# Side-chain swaps in a minibinder against ribosome-binding factor A

The target is ribosome-binding factor A from Exiguobacterium.

Target sequence: MKIRAQRVAEQMRKEITDVLLREVSDPRTKNATITSVDVTGDLQQATVYYTVLGDEEDVKAETQAGLDKAKGFIRREIGNRIRLRKTPEISFEYDSSVAYGSHIDSLIRDLNKDQ

Starting binder sequence: SRIITAQQAFNILEAILAKAKFLREQFEKGKIAKSEAPAVLKKLAIYKEAAAFLLAQVIKRKGKNDPLSIEAEKIYKEIMETINKLEAKLRAAQ

Predicted starting complex, target first:
């Protein structure tokens, strides 16, 4: 993986988090927590991984729809914030590996109750 | 389906801190209605639980003396300070 793509991915992760908090008004996007960004070596495509923490997991489909609707606006905002020749196209993918907040706590409590 | 990596756990800690700071800002601007306080308190509790788990994941994978773990612990402490103070303010406003 190229160091430039890694640096762009890290910048995008931080900036997309901020754009979602401050610039996107669609309430469906407020439940998203960005976990990582993967940028192709040619800097043309960015996959933005997200999760929904705690009891917010019930709104996964709604969150995906909100992010998909907002992705053009988000890409435009990122283009204004990061100096790149061309801003990567953005896609959002749910990251099930990180959906553990409330789930993990419930699992621990259940194990303690049984023993 | 993927096992969380130390870097993923760290990234989410940073995101939780950003979310907590945003909620603090919204409160300071008077943008959290009294009727919203119970939902915000619940969200803050979730953030604290997630932060504790995520710090544990960083430490488990890297060891407590690794630079990533040291930074994660600093972020975790800031999360807890931010959230605990905000919770107190939200409860006092009710």

All structures and outcomes here are computed predictions, and none has been tested by experiment.

## The binder's first helix

What does swapping the binder's phenylalanine 22 to isoleucine do to binding?

Prediction: Decline. The modelled loss is large, and the starting design remains the baseline. Phe22, in the binder's first helix, rests against Leu21 and Arg22 on a target helix. With isoleucine there, the binder cannot be placed reliably on the target. Both side chains are hydrophobic, so the site probably depends on the reach and flat face of an aromatic ring.

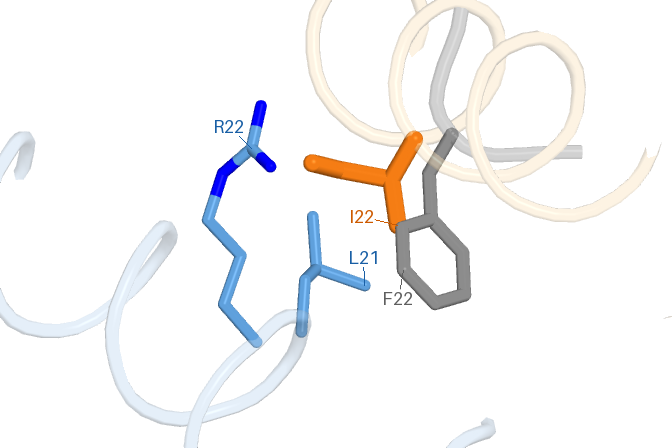
Phenylalanine 22 to isoleucine, with the old side chain in gray, the new one in orange, and target residues Leu21 and Arg22 in blue. Dashes in these pictures mark polar contacts in a single prediction; a bond that most other predictions lack is treated as absent in the text.

As far as binding goes, would I regret ordering the design that changes alanine 15 to lysine?

Prediction: Probably, since binding is expected to get much worse. The binder keeps Ala15, which only grazes Thr33 and Ile34 on a target strand. The lysine design yields no dependable complex. A plausible reading is that alanine suits this spot because it is small, and that a long, charged side chain has too little room between helix and strand.

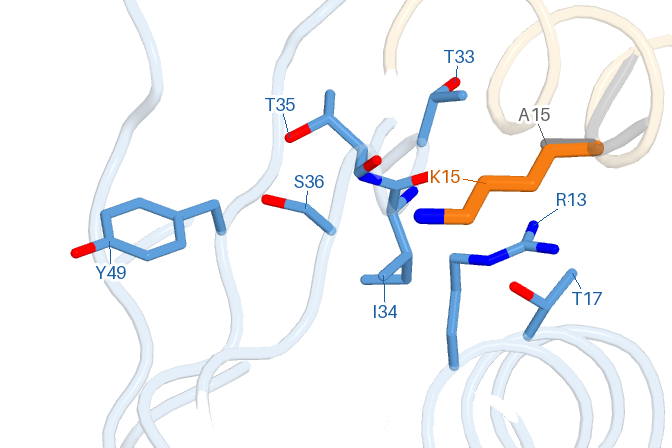
Alanine 15 to lysine, laid onto the baseline's pose, with target residues including Thr33, Ile34 and Thr35.

Does changing asparagine 11 to glutamate reduce the binder's affinity for the target?

Prediction: Yes, computed affinity falls sharply, and the swap is dropped. The binder's Asn11 lies against target Arg13 and forms a hydrogen bond with the backbone of target Thr35. With glutamate, no trustworthy binding arrangement emerges. Glutamate might seem a good partner for arginine, but it is longer than asparagine and lacks the amide's hydrogen bond donor, so it may be unable to keep the backbone bond.

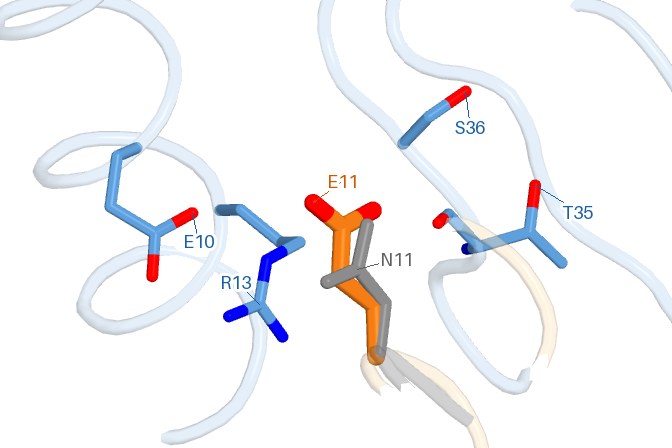
Asparagine 11 to glutamate, laid onto the baseline's pose, with target Glu10, Arg13, Thr35 and Ser36.

What is the likely effect of asparagine 11 to serine?

Prediction: Likely a large loss in binding, so the binder retains Asn11. Here too, the binder's position on the target is uncertain. Serine can form hydrogen bonds, but it may be too short to reach the target's Thr35 backbone while also covering Arg13. Together with the glutamate result, this suggests that the length and geometry of the amide matter more than polarity alone.

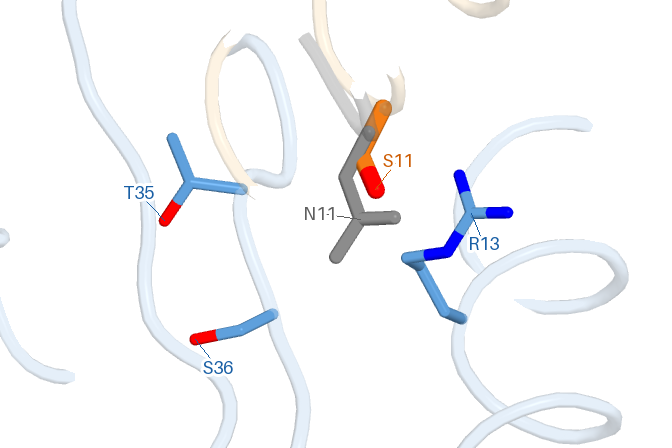
Asparagine 11 to serine, beside target Arg13, Thr35 and Ser36.

Does swapping isoleucine 12 to serine leave the binder's affinity intact?

Prediction: No, modelled affinity drops steeply, and the baseline stands. The binder's Ile12 nestles against two parts of the target, Thr35 on the strand and Val98 on a helix. The serine design settles into no convincing complex. A small polar group presumably leaves that space unfilled and gives up the hydrophobic contact with both.

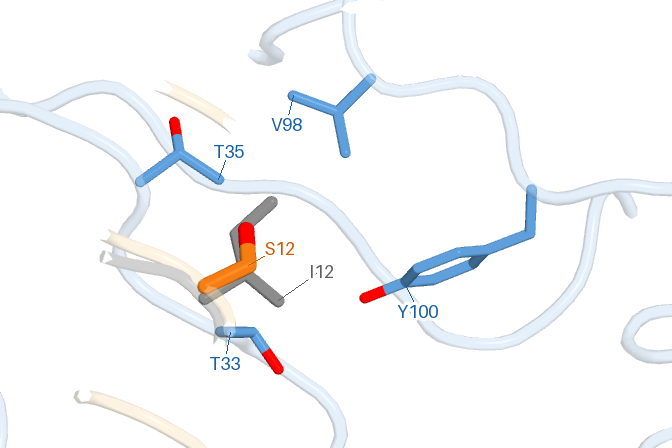
Isoleucine 12 to serine, with target Thr33, Thr35, Val98 and Tyr100.

## The binder's second helix

Does phenylalanine 53 to glutamine weaken or strengthen binding to the target?

Prediction: It strengthens modelled binding, and this design becomes the baseline. Phe53, in the binder's second helix, sits against target Tyr100 and Ile104, whereas Gln53 only brushes target Arg109. The contacts do not explain the gain, since hydrophobic packing is lost and little replaces it. One possibility is that the bulky ring hinders the fit of the surrounding interface.

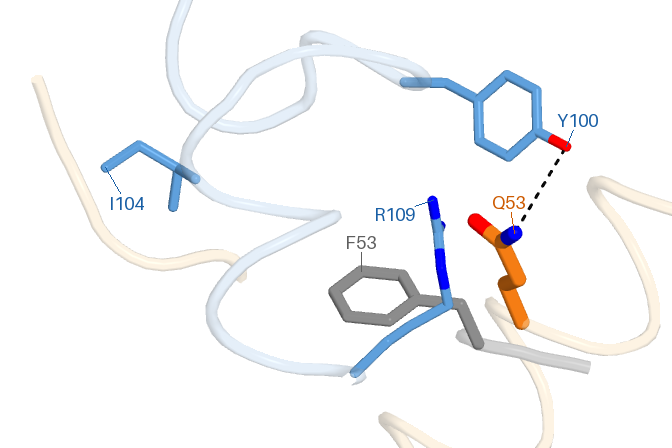
Phenylalanine 53 to glutamine, with target Tyr100, Ile104 and Arg109.

What is the consequence for binding of alanine 50 to valine?

Prediction: None. The design fares about the same and is not carried forward. The binder's Ala50 rests on target Tyr100, while valine makes only glancing contact with target Leu53 and Ile104. Elsewhere, binder Gln8 gains a hydrogen bond to target Ser97, and binder Ile46 loses its contact with target Leu53. These changes may roughly cancel.

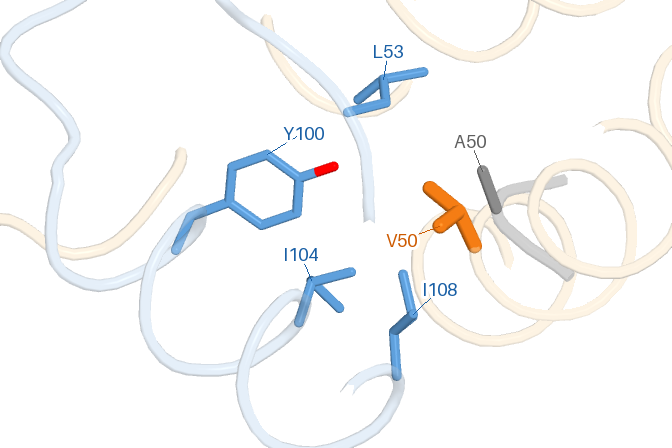
Alanine 50 to valine, with target Leu53, Tyr100, Ile104 and Ile108.

## Around the target's Thr35 and Val98

Is isoleucine 12 to leucine a swap I would regret ordering?

Prediction: Probably, as computed binding gets worse. Ile12 stays in the binder. Leucine keeps the contacts with target Thr35 and Val98 and adds Thr33, while binder Lys19 gains a hydrogen bond to the backbone of target Lys30. These additions do not account for a decline. The two side chains are the same size but branch at different carbons, so isoleucine's shape may simply fit better.

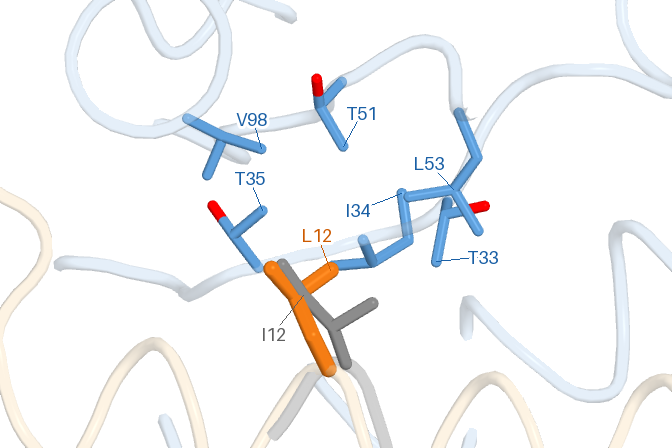
Isoleucine 12 to leucine, with target residues including Thr33, Thr35 and Val98.

Does glutamine 8 to isoleucine lower the binder's affinity?

Prediction: No, it raises predicted affinity greatly, giving a new baseline that also carries Gln53. Gln8, early in the binder's first helix, forms a hydrogen bond with Asp95 in a target loop. Isoleucine gives up that bond and lightly touches target Thr35, Asp95, Ser97 and Val98.

Such faint contacts hardly explain so large a gain. A hydrogen bond near the surface competes with water and is often worth little, and a nonpolar side chain one turn from binder Ile12 may help shelter the packing there.

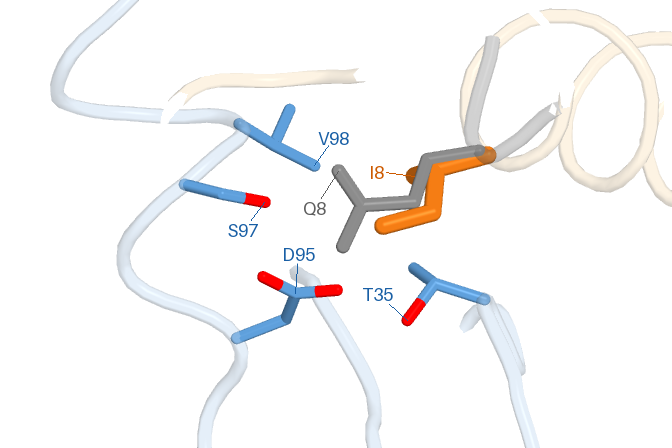
Glutamine 8 to isoleucine, with target Thr35, Asp95, Ser97 and Val98.

## Around the target's Leu21

What is phenylalanine 22 to tyrosine likely to do?

Prediction: Likely no real change in binding, so the baseline keeps Phe22. Tyrosine preserves the packing against target Leu21 and Arg22 and adds a hydrogen bond to the Leu21 backbone, with no evident benefit. Set beside the isoleucine design, this points to the aromatic ring as the feature that counts.

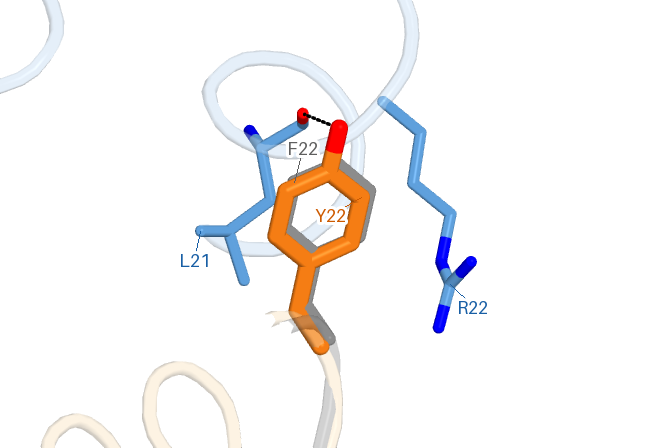
Phenylalanine 22 to tyrosine, beside target Leu21 and Arg22.

Is the binder's affinity still intact after swapping lysine 19 to valine?

Prediction: No, affinity is expected to drop, and the swap is set aside. The binder's Lys19, in the first helix, lies along target Leu21 and Thr33 and forms a hydrogen bond with the backbone of target Ala32. Valine retains only the Leu21 contact. Lysine appears to do two jobs, packing with its long carbon chain and bonding with its amino tip, and a short nonpolar side chain cannot cover both.

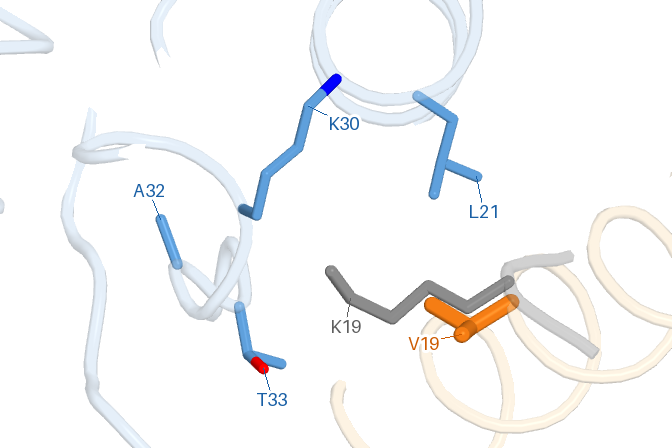
Lysine 19 to valine, with target Leu21, Lys30, Ala32 and Thr33.

## The edge of the interface on the second helix

Is binding weaker or stronger with lysine 60 changed to histidine?

Prediction: Neither, as modelled binding holds steady. The baseline keeps Lys60. At this position, late in the binder's second helix, neither side chain makes a consistent contact with the target, which is probably why the swap matters so little.

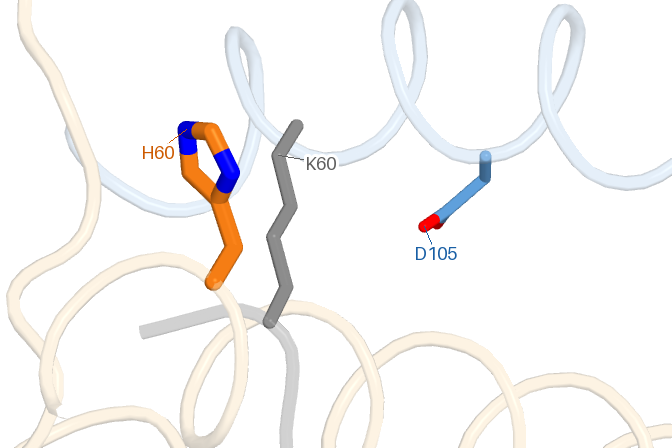
Lysine 60 to histidine, with target Asp105.

## Between the target's Thr35 and Leu53

Which verdict describes the effect on binding of isoleucine 12 to phenylalanine?

Prediction: Decline. The computed loss is large, and the baseline is unchanged. The ring keeps isoleucine's contacts with target Thr35 and Val98 and also reaches Thr33, Thr51 and Leu53. Binder Arg2 gains a hydrogen bond to target Ser36 and contact with target Tyr49, but binder Ile16 loses its hold on target Leu53. The ring may be too big for the site, touching more of the target while disturbing a neighbor's fit.

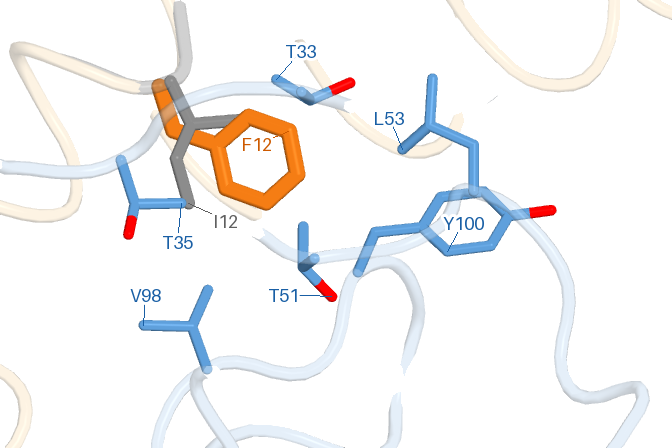
Isoleucine 12 to phenylalanine, with target residues including Thr33, Thr35, Thr51, Leu53 and Val98.

Would I be sorry, in terms of binding, to have ordered isoleucine 12 to tyrosine?

Prediction: Probably, because predicted binding is far worse. The binder again retains Ile12. Tyrosine touches target Thr33 and Thr51 as well as Thr35 and Val98, and binder Ile16 once more parts from target Leu53. With serine, leucine and both rings all falling short, the site seems to select for isoleucine's particular size and branching.

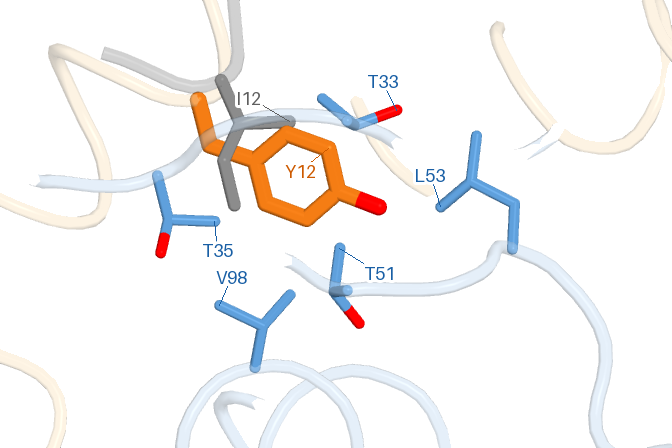
Isoleucine 12 to tyrosine, with target Thr33, Thr35, Thr51, Leu53 and Val98.

## The binder's N-terminal loop

Does isoleucine 3 to leucine cost the binder any affinity?

Prediction: No, computed affinity stays about as it is, and the swap is not kept. Ile3, in the loop before the binder's first helix, leans on target Tyr100, while leucine only skims target Ser97. Losing the Tyr100 contact has no clear cost, which suggests that it contributes little.

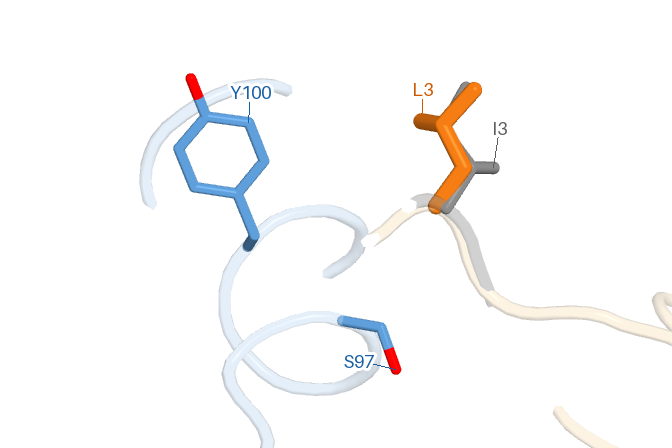
Isoleucine 3 to leucine, with target Ser97 and Tyr100.

What effect should I expect from isoleucine 4 to phenylalanine?

Prediction: Likely a gain in binding, and this design becomes the baseline. The binder's Ile4 contacts target Val98, while the broader ring covers both Ser97 and Val98. Nearby, binder Arg2 leaves target Ser97, forms a hydrogen bond with target Ser36 and settles against target Tyr49. The benefit may come from the ring's wider coverage, from the repositioned arginine, or from both.

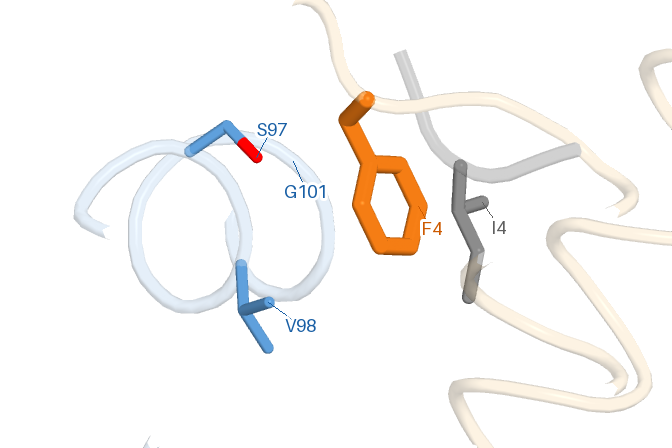
Isoleucine 4 to phenylalanine, with target Ser97, Val98 and Gly101.

## The whole interface

The best design overall carries three swaps: isoleucine 4 to phenylalanine, glutamine 8 to isoleucine and phenylalanine 53 to glutamine. It is predicted to bind far better than the starting design, and its interface is modelled with confidence.

Final binder sequence: SRIFTAQIAFNILEAILAKAKFLREQFEKGKIAKSEAPAVLKKLAIYKEAAAQLLAQVIKRKGKNDPLSIEAEKIYKEIMETINKLEAKLRAAQ

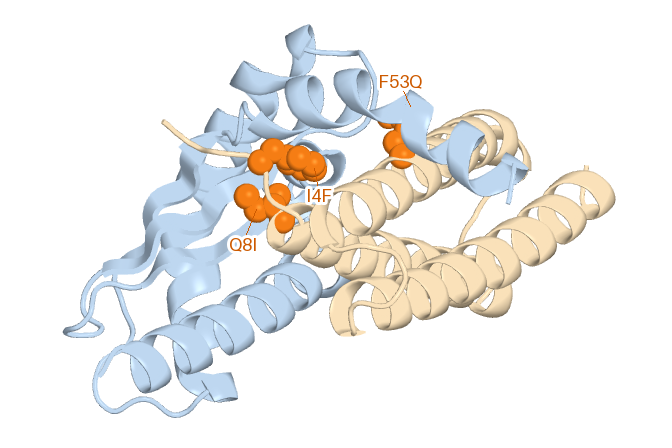
The whole final complex, with the target in pale blue, the binder in pale orange, and the side chains that differ from the start as orange spheres.

What does this target want from a binder?

The predictions favor an interface carried by a closely fitted first helix. Along the target's strand, that means binder Asn11 to bond with the Thr35 backbone, Ile12 to fit against Thr35 and Val98, and a small side chain such as Ala15. Near target Leu21, they favor the reach and hydrogen bonding of binder Lys19 and an aromatic ring at position 22, either phenylalanine or tyrosine. Around target Ser97 and Val98, they prefer the hydrophobic Phe4 and Ile8 on the binder, with Ile8 giving the largest predicted gain. On the second helix, glutamine is preferred to phenylalanine at position 53.

Other contacts in the final model are not tested by any swap of their own. Binder Ile16, Ile46 and Tyr47 gather around target Leu53. Salt bridges join binder Arg2 to target Asp38 and Asp95, binder Glu14 to target Arg13, binder Glu25 to target Arg22, and binder Arg61 to target Asp105.

The predictions argue against a long, charged side chain at binder position 15, short branched ones at 19 and 22, and every tested replacement for Asn11 or Ile12. The swaps tried at 3, 50 and 60 make little difference. Extra contacts alone are a poor guide, since the designs that touch more of the target from position 12 are all predicted to bind worse.